# Designing a nanobody against a Microbacterium FtsK domain-containing protein

Target sequence: MATIQDLNKTLAAYGYAIIATPDADDAAKALTRAAESYLVRGDDVRVIDGASTGSFDGLVEQGAALATTAHAANRVIDQLTVELSHRRKRIGAQSWADMPKSTRPDRIVVFVDAYETITQSSIGRRLRLAEKAANIAGQGAAVGVFLVGFMRTVKPEQVSGGIAA

Starting nanobody, numbered sequentially: EVQLLESGGGLVQPGGSLRLSCAASGRTISNYDMAWFRQAPGKERELVSEIQSIGEILYADSVKGRFTISRDNSKNTLYLQMNSLKPEDTAVYYCNAFLIRKGSSEDYWGQGTLVTVSS

Co-folded model of the target and the binder:
């Protein structure tokens, strides 16, 4: 991931980002740096450790929330799905980005490490985790909920928008 | 902060029934996602059933139609009614309470209660 400004631009343009990072340690470092930038702003940062690496405990100490199993990830996604619905009702026809900071709900940024691993796991497929996460990615930005996924691929591709299949 | 204590396990014959209870203390459970997991010897822990704070109820395919999850918020207790028990239901059953929100990850587990289904 080139810069935090590049991620912010991607989220502003597309509402979500998918980042291909084949090395697990490089992905953990990139995710951690990105998450820290949102934590310092006071945003609601949630991290899904999709491969159960244990690499993100330091973010918890900085105020992030952490889920480390497919069942916990599903619970996070289901809770966010409900939050989207509640926010849509509360916000009405407004866009979250256009609301006054004094009245708009916190920005939520959910980071998913090893996105393909957890969504294509036996449990993730049974719970339709990929479908639910795609709904968050497609519908969340209008209400201030953003998804950033990290994938393991042999040849990383620059994400221009959308969740890579 | 949340303590979970399972009870109701025991030895039962195939086709029998048991009702598991999970008494929670420390905090009310109404805002938590509550679940039953089980672990048979030599196997990974698996989800049996979940009742989410948003009202959704999930069952593992292997228990659908036989098990019923419920909660009584006034007693701060989660239940699992297990009917038509089979030998493959033999496992230690664990109660789980889960809540995630800004700045907080809460994932509590009980010690488990043993269910043995054997003739």
């Amino acid at each position: 991931m080139a810069t935090i400004q590049d991620l912010n631009k991607t989220l502003a343009a597309y509402g979500y980002a998918i980042i291909a990072t084949p090395d697990a340690d490089d992905a953990a470092k990139a995710l951690t740096r990105a998450a820290e930038s949102y934590l310092v702003r006071g945003d609601d940062v949630r991290v899904i450790d999709g491969a159960s690496t244990g690499s993100f405990d330091g973010l918890v100490e900085q105020g992030a929330a952490l889920a480390t199993t497919a069942h916990a990830a599903n619970r996070v996604i289901d809770q966010l799905t409900v939050e989207l619905s509640h926010r849509r009702k509360r916000i009405g026809a407004q866009s979250w980005a256009d609301m006054p900071k004094s009245t708009r709900p916190d920005r939520i940024v959910v980071f998913v490490d090893a996105y393909e691993t957890i969504t294509q796991s036996s449990i993730g497929r049974r719970l339709r985790l990929a479908e639910k996460a795609a709904n968050i990615a497609g519908q969340g930005a209008a209400v201030g909920v953003f998804l950033v996924g990290f994938m393991r691929t042999v040849k990383p591709e620059q994400v221009s928008g959308g969740i890579a299949a | 902060e949340v303590q979970l204590l399972e009870s109701g396990g025991g030895l039962v014959q195939p086709g029998g029934s048991l009702r598991l209870s999970c008494a929670a203390s420390g905090r009310t459970i109404s805002n938590y996602d509550m679940a039953w997991f089980r672990q048979a010897p030599g196997k990974e822990r698996e989800l049996v059933s979940e009742i989410q704070s948003i009202g959704e109820i999930l069952y593992a395919d292997s228990v659908k139609g036989r098990f019923t999850i419920s909660r009584d918020n006034s007693k701060n207790t989660l239940y699992l009614q297990m009917n038509s028990l089979k030998p493959e239901d033999t496992a230690v059953y664990y109660c789980n309470a889960f809540l995630i929100r800004k700045g907080s990850s809460e994932d509590y587990w009980g010690q488990g209660t043993l269910v043995t289904v054997s003739s």

All structures and binding changes described here are computed predictions rather than experimental observations.

## Q52F/I54N

Problem: In the binder's CDR2, Q52 lies against target D78 and hydrogen-bonds to it, while I54 rests on target V82. How does Q52F/I54N fare?

Solution: It comes out far ahead in the prediction and becomes the parent sequence. F52 spreads across target D78, Q79 and V82, while N54 only grazes target V82 and H86. The ring's broader coverage of the helix plausibly outweighs the lost hydrogen bond, though neither replacement is tested alone.

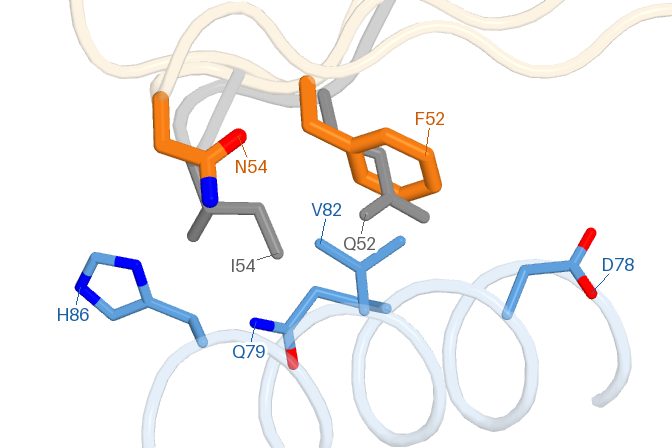
Q52F/I54N near target D78, Q79, V82 and H86, with old side chains gray, new ones orange and target residues blue. Dashes in these pictures mark polar contacts in a single prediction; the description keeps to bonds found in a majority of the models.

## F52L/G103A

Problem: Binder F52 covers target D78, Q79 and V82, and G103 in CDR3 shares a backbone hydrogen bond with target G63. What does F52L/G103A do?

Solution: The candidate is a much poorer predicted binder, with no reliable placement on the target. Leucine may cover the helix less well, or alanine may restrict a turn that needs glycine.

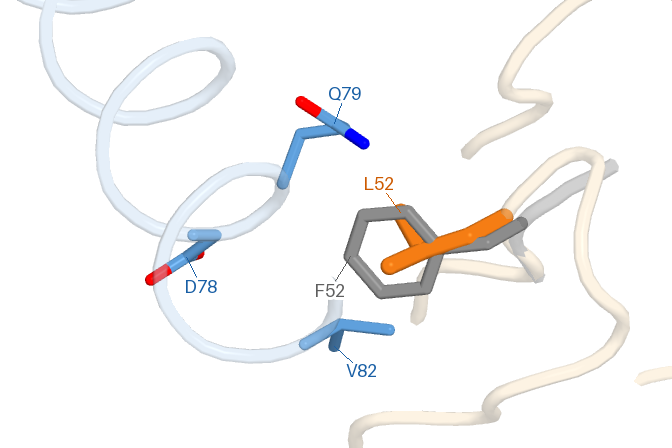
F52L overlaid on the parent complex, beside target D78, Q79 and V82.

## K102R/S104L

Problem: In CDR3, K102 hydrogen-bonds to target G42's backbone, leans on target D44 and forms a salt bridge with target D106. Binder S104 brushes target A65. What follows from K102R/S104L?

Solution: The pair is predicted to be very damaging. R102 keeps those contacts but loses a backbone hydrogen bond to target D44, and L104 still only brushes target A65. Elsewhere, binder R45 loses a hydrogen bond to target H71, while binder D33 gains one to target Q79. These modest shifts leave the large setback unexplained.

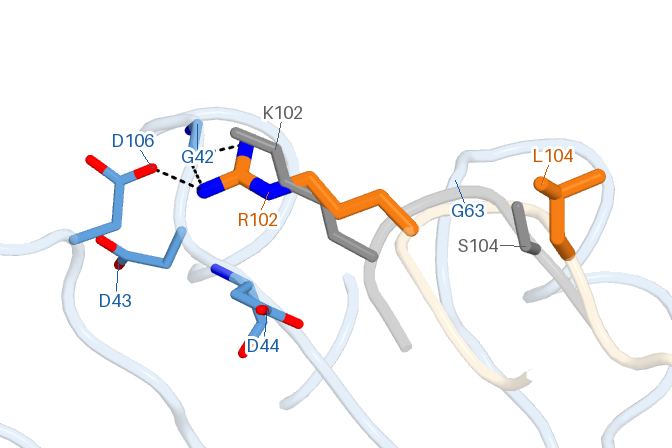
K102R/S104L with target G42, D44, G63 and D106.

## R101H/G103E

Problem: CDR3 residue R101 lies against target R46 and Q79, and binder G103 bonds to target G63's backbone. How does R101H/G103E compare with the parent sequence?

Solution: It falls far behind in the prediction and yields no dependable complex. Histidine may lack arginine's reach, and glutamate may strain the loop.

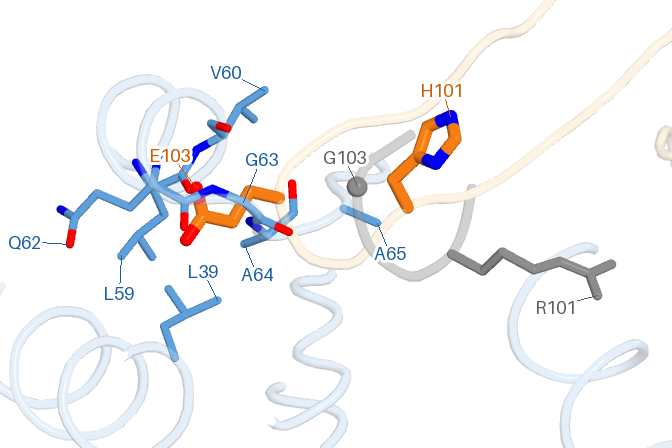
R101H/G103E overlaid on the parent complex, near target Q62, G63, A64 and A65.

## A35T

Problem: Binder A35, in CDR1, sits just within reach of target R75. What is the effect of A35T?

Solution: By the model, this candidate is far less likely to bind, and its placement is uncertain. Threonine's branched side chain may crowd the space around target R75 or disturb the nanobody's own packing.

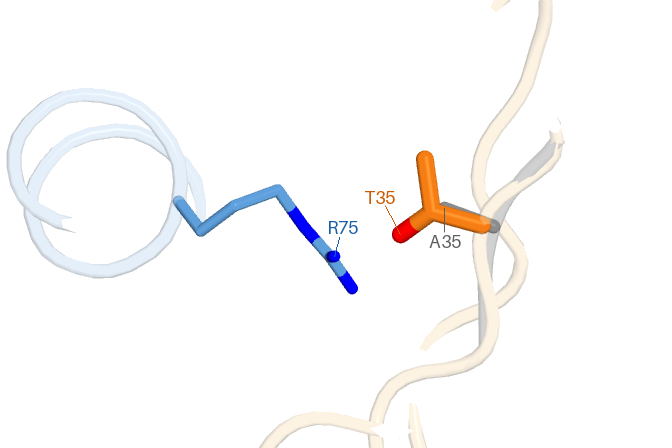
A35T overlaid on the parent complex, beside target R75.

## F52Q/N96R

Problem: Binder F52 covers target D78, Q79 and V82, while N96 in CDR3 hydrogen-bonds to target R75. Where does F52Q/N96R land?

Solution: It lands far behind in the prediction, without a credible bound arrangement. Restoring glutamine removes the ring, and the new arginine probably repels target R75.

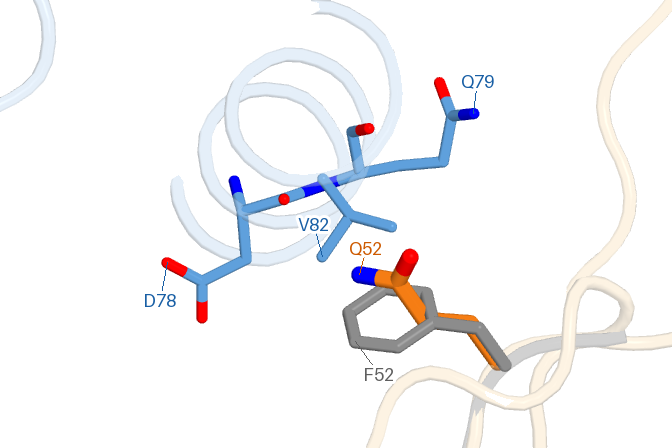
F52Q overlaid on the parent complex, with target D78, Q79 and V82.

## E56Y/R101E

Problem: E56 in CDR2 rests on target V82, and binder R101 meets target R46 and Q79. What happens with E56Y/R101E?

Solution: Predicted binding is much poorer, and no contacts can be trusted. Glutamate might seem suited to target R46, but reversing the charge could unsettle CDR3, or tyrosine could be too bulky.

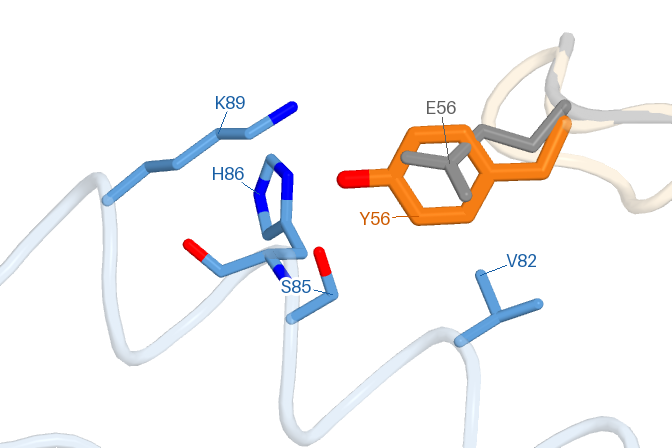
E56Y overlaid on the parent complex, near target V82, S85, H86 and K89.

## E56W/N96W

Problem: Binder E56 contacts target V82, and binder N96 hydrogen-bonds to target R75. How does E56W/N96W perform?

Solution: These replacements are predicted to be severely damaging, leaving the binding mode unresolved. Tryptophan cannot accept a hydrogen bond through its side chain as asparagine does, and either ring may lack room.

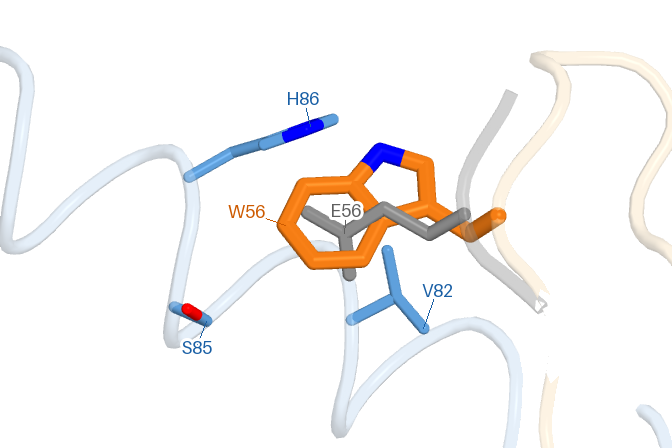
E56W beside target V82, S85 and H86.

## R101K/S105G

Problem: In CDR3, R101 touches target R46 and Q79, and S105 hydrogen-bonds to target L66's backbone. What comes of R101K/S105G?

Solution: The model finds it much less likely to bind and cannot place it reliably. Lysine preserves the charge, so the cost may lie in losing arginine's shape or in glycine loosening the loop.

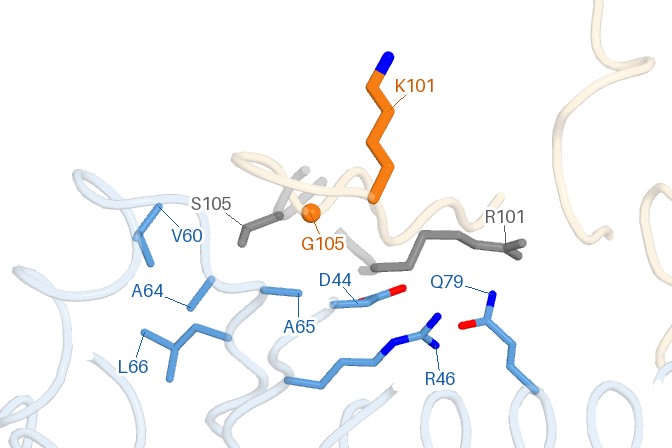
R101K/S105G with target R46, A65, L66 and Q79.

## I100G/R101Y

Problem: CDR3 residue I100 nestles among target A65, L66, A67 and V76, while binder R101 meets target R46 and Q79. How does I100G/R101Y fare?

Solution: This is a far poorer predicted binder, with no convincing fit. Glycine probably leaves a hydrophobic patch uncovered, although tyrosine may share the blame.

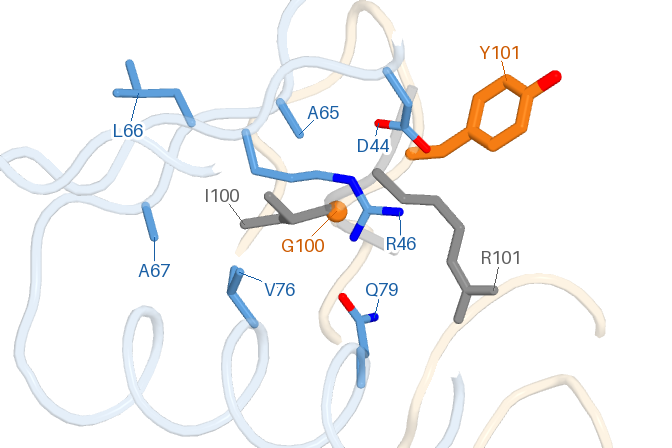
I100G/R101Y with target R46, A65, L66, A67, V76 and Q79.

## S104I/S105L

Problem: Binder S104 skims target A65, and binder S105 hydrogen-bonds to target L66's backbone. What does S104I/S105L do?

Solution: It is predicted to be advantageous and joins Q52F/I54N in the parent sequence. L105 trades the hydrogen bond for packing against target A67, while I104 still only skims target A65. Binder I100 shifts from target L66 and A67 toward R46. Farther away, binder L47 meets target L127, and binder D61 forms a salt bridge with target R128. The nonpolar contact at 105 is a plausible contributor, but is not isolated.

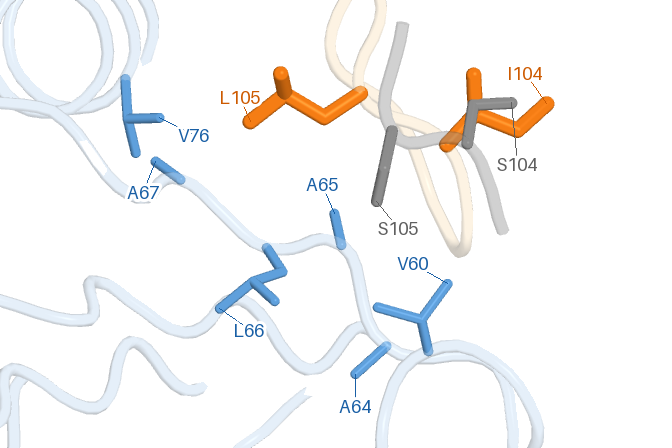
S104I/S105L near target A65, L66, A67 and V76.

## F52Y

Problem: Binder F52 spans target D78, Q79 and V82. What happens when F52Y adds a hydroxyl?

Solution: The candidate comes out far behind in the prediction. Y52 retains only target V82, and binder L47, E50 and D61 lose contacts with target L127, D78 and R128, respectively. The hydroxyl probably fits poorly, displacing the ring and shifting the wider interface.

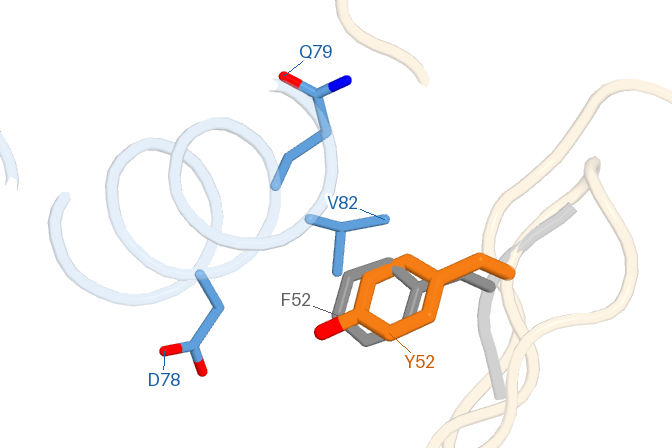
F52Y against target D78, Q79 and V82.

## F52K/F98V

Problem: Binder F52 lies over target D78, Q79 and V82, and F98 in CDR3 presses on target R75 and V76. How does F52K/F98V compare?

Solution: Binding is far less likely, by the model, and no trustworthy complex emerges. Removing both rings probably strips away much of the surface that fits the target helix.

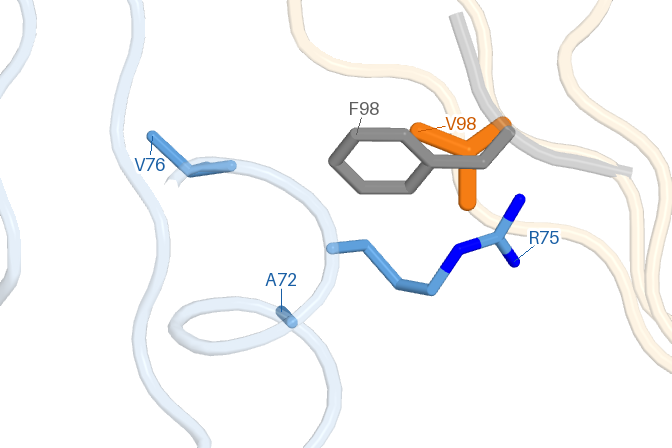
F98V overlaid on the parent complex, beside target A72, R75 and V76.

## G103D/I104M

Problem: Binder G103 bonds backbone to backbone with target G63, and binder I104 lightly touches target A65. What follows from G103D/I104M?

Solution: The pair is predicted to be highly damaging, and its contacts are uncertain. Candidates with alanine, glutamate or aspartate at 103 all fall behind, suggesting a need for glycine's flexibility, though each carries a second replacement.

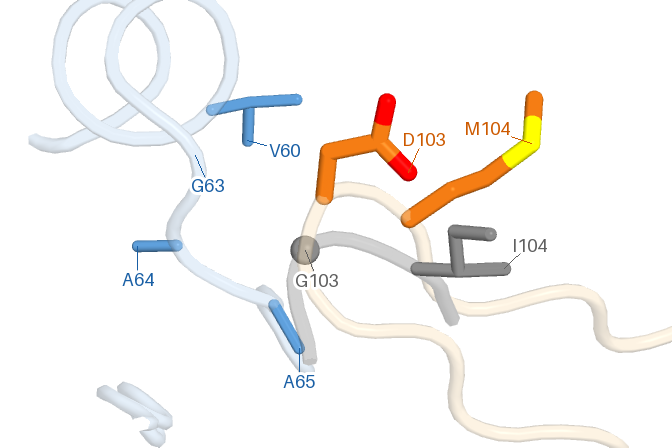
G103D/I104M near target V60, G63, A64 and A65.

## N54T

Problem: N54 in CDR2 now makes only glancing contact with target V82. What is the effect of N54T?

Solution: The candidate is a better predicted binder and becomes the parent sequence. T54 settles against target H86, and binder E56 gains both packing and a hydrogen bond with that histidine. Compact threonine may let the loop sit closer to the helix.

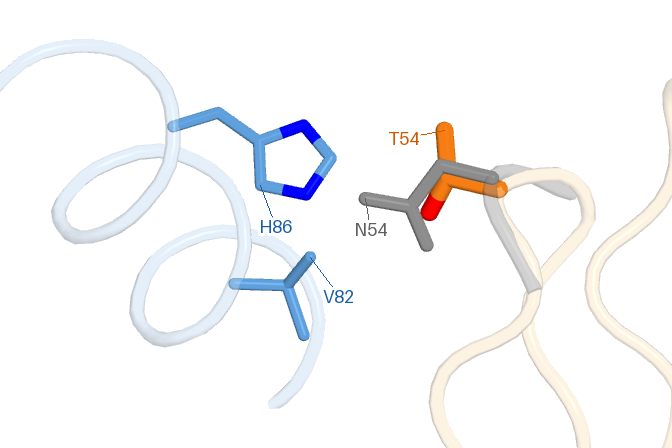
N54T beside target V82 and H86.

## The resulting design

The best design overall carries Q52F/I54T/S104I/S105L and comes out far ahead of the starting nanobody in the prediction.

Final sequence: EVQLLESGGGLVQPGGSLRLSCAASGRTISNYDMAWFRQAPGKERELVSEIFSTGEILYADSVKGRFTISRDNSKNTLYLQMNSLKPEDTAVYYCNAFLIRKGILEDYWGQGTLVTVSS

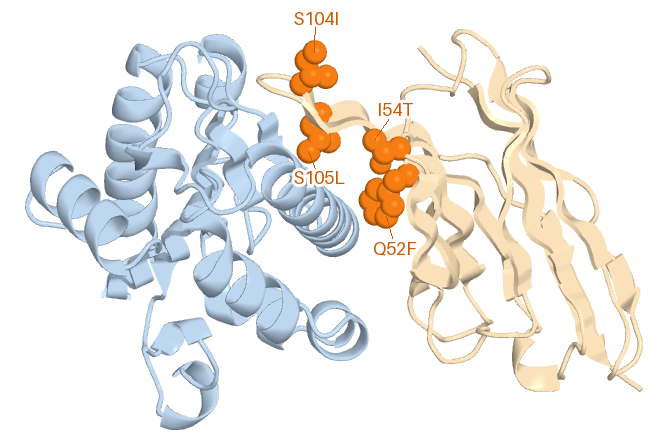
The final complex, with the target pale blue, the binder pale orange and side chains that differ from the start as orange spheres.

## What this target wants from a binder

Along the target helix from H71 to H86, the predictions favor phenylalanine at binder position 52 and compact threonine at 54, with E56 reaching target H86. Target R75 is held by a salt bridge from binder E50, a hydrogen bond from binder N96 and the ring of binder F98, with small alanine favored at nearby position 35.

In CDR3, the favored design has hydrophobic I100 and L105 over target A65 and A67, positive K102 opposite target D106, and glycine at 103. The framework also takes part: binder F37 and R45 meet target H71, while binder E44, E46 and L47 engage target S122, I123, R126 and L127.

The clearest replacements to avoid are F52Y and A35T, each predicted to be very damaging alone. Paired replacements argue less directly against bulky residues at binder positions 56 and 96, smaller ones at 98 and 100, and changes to R101, K102 or G103, even when charge is preserved.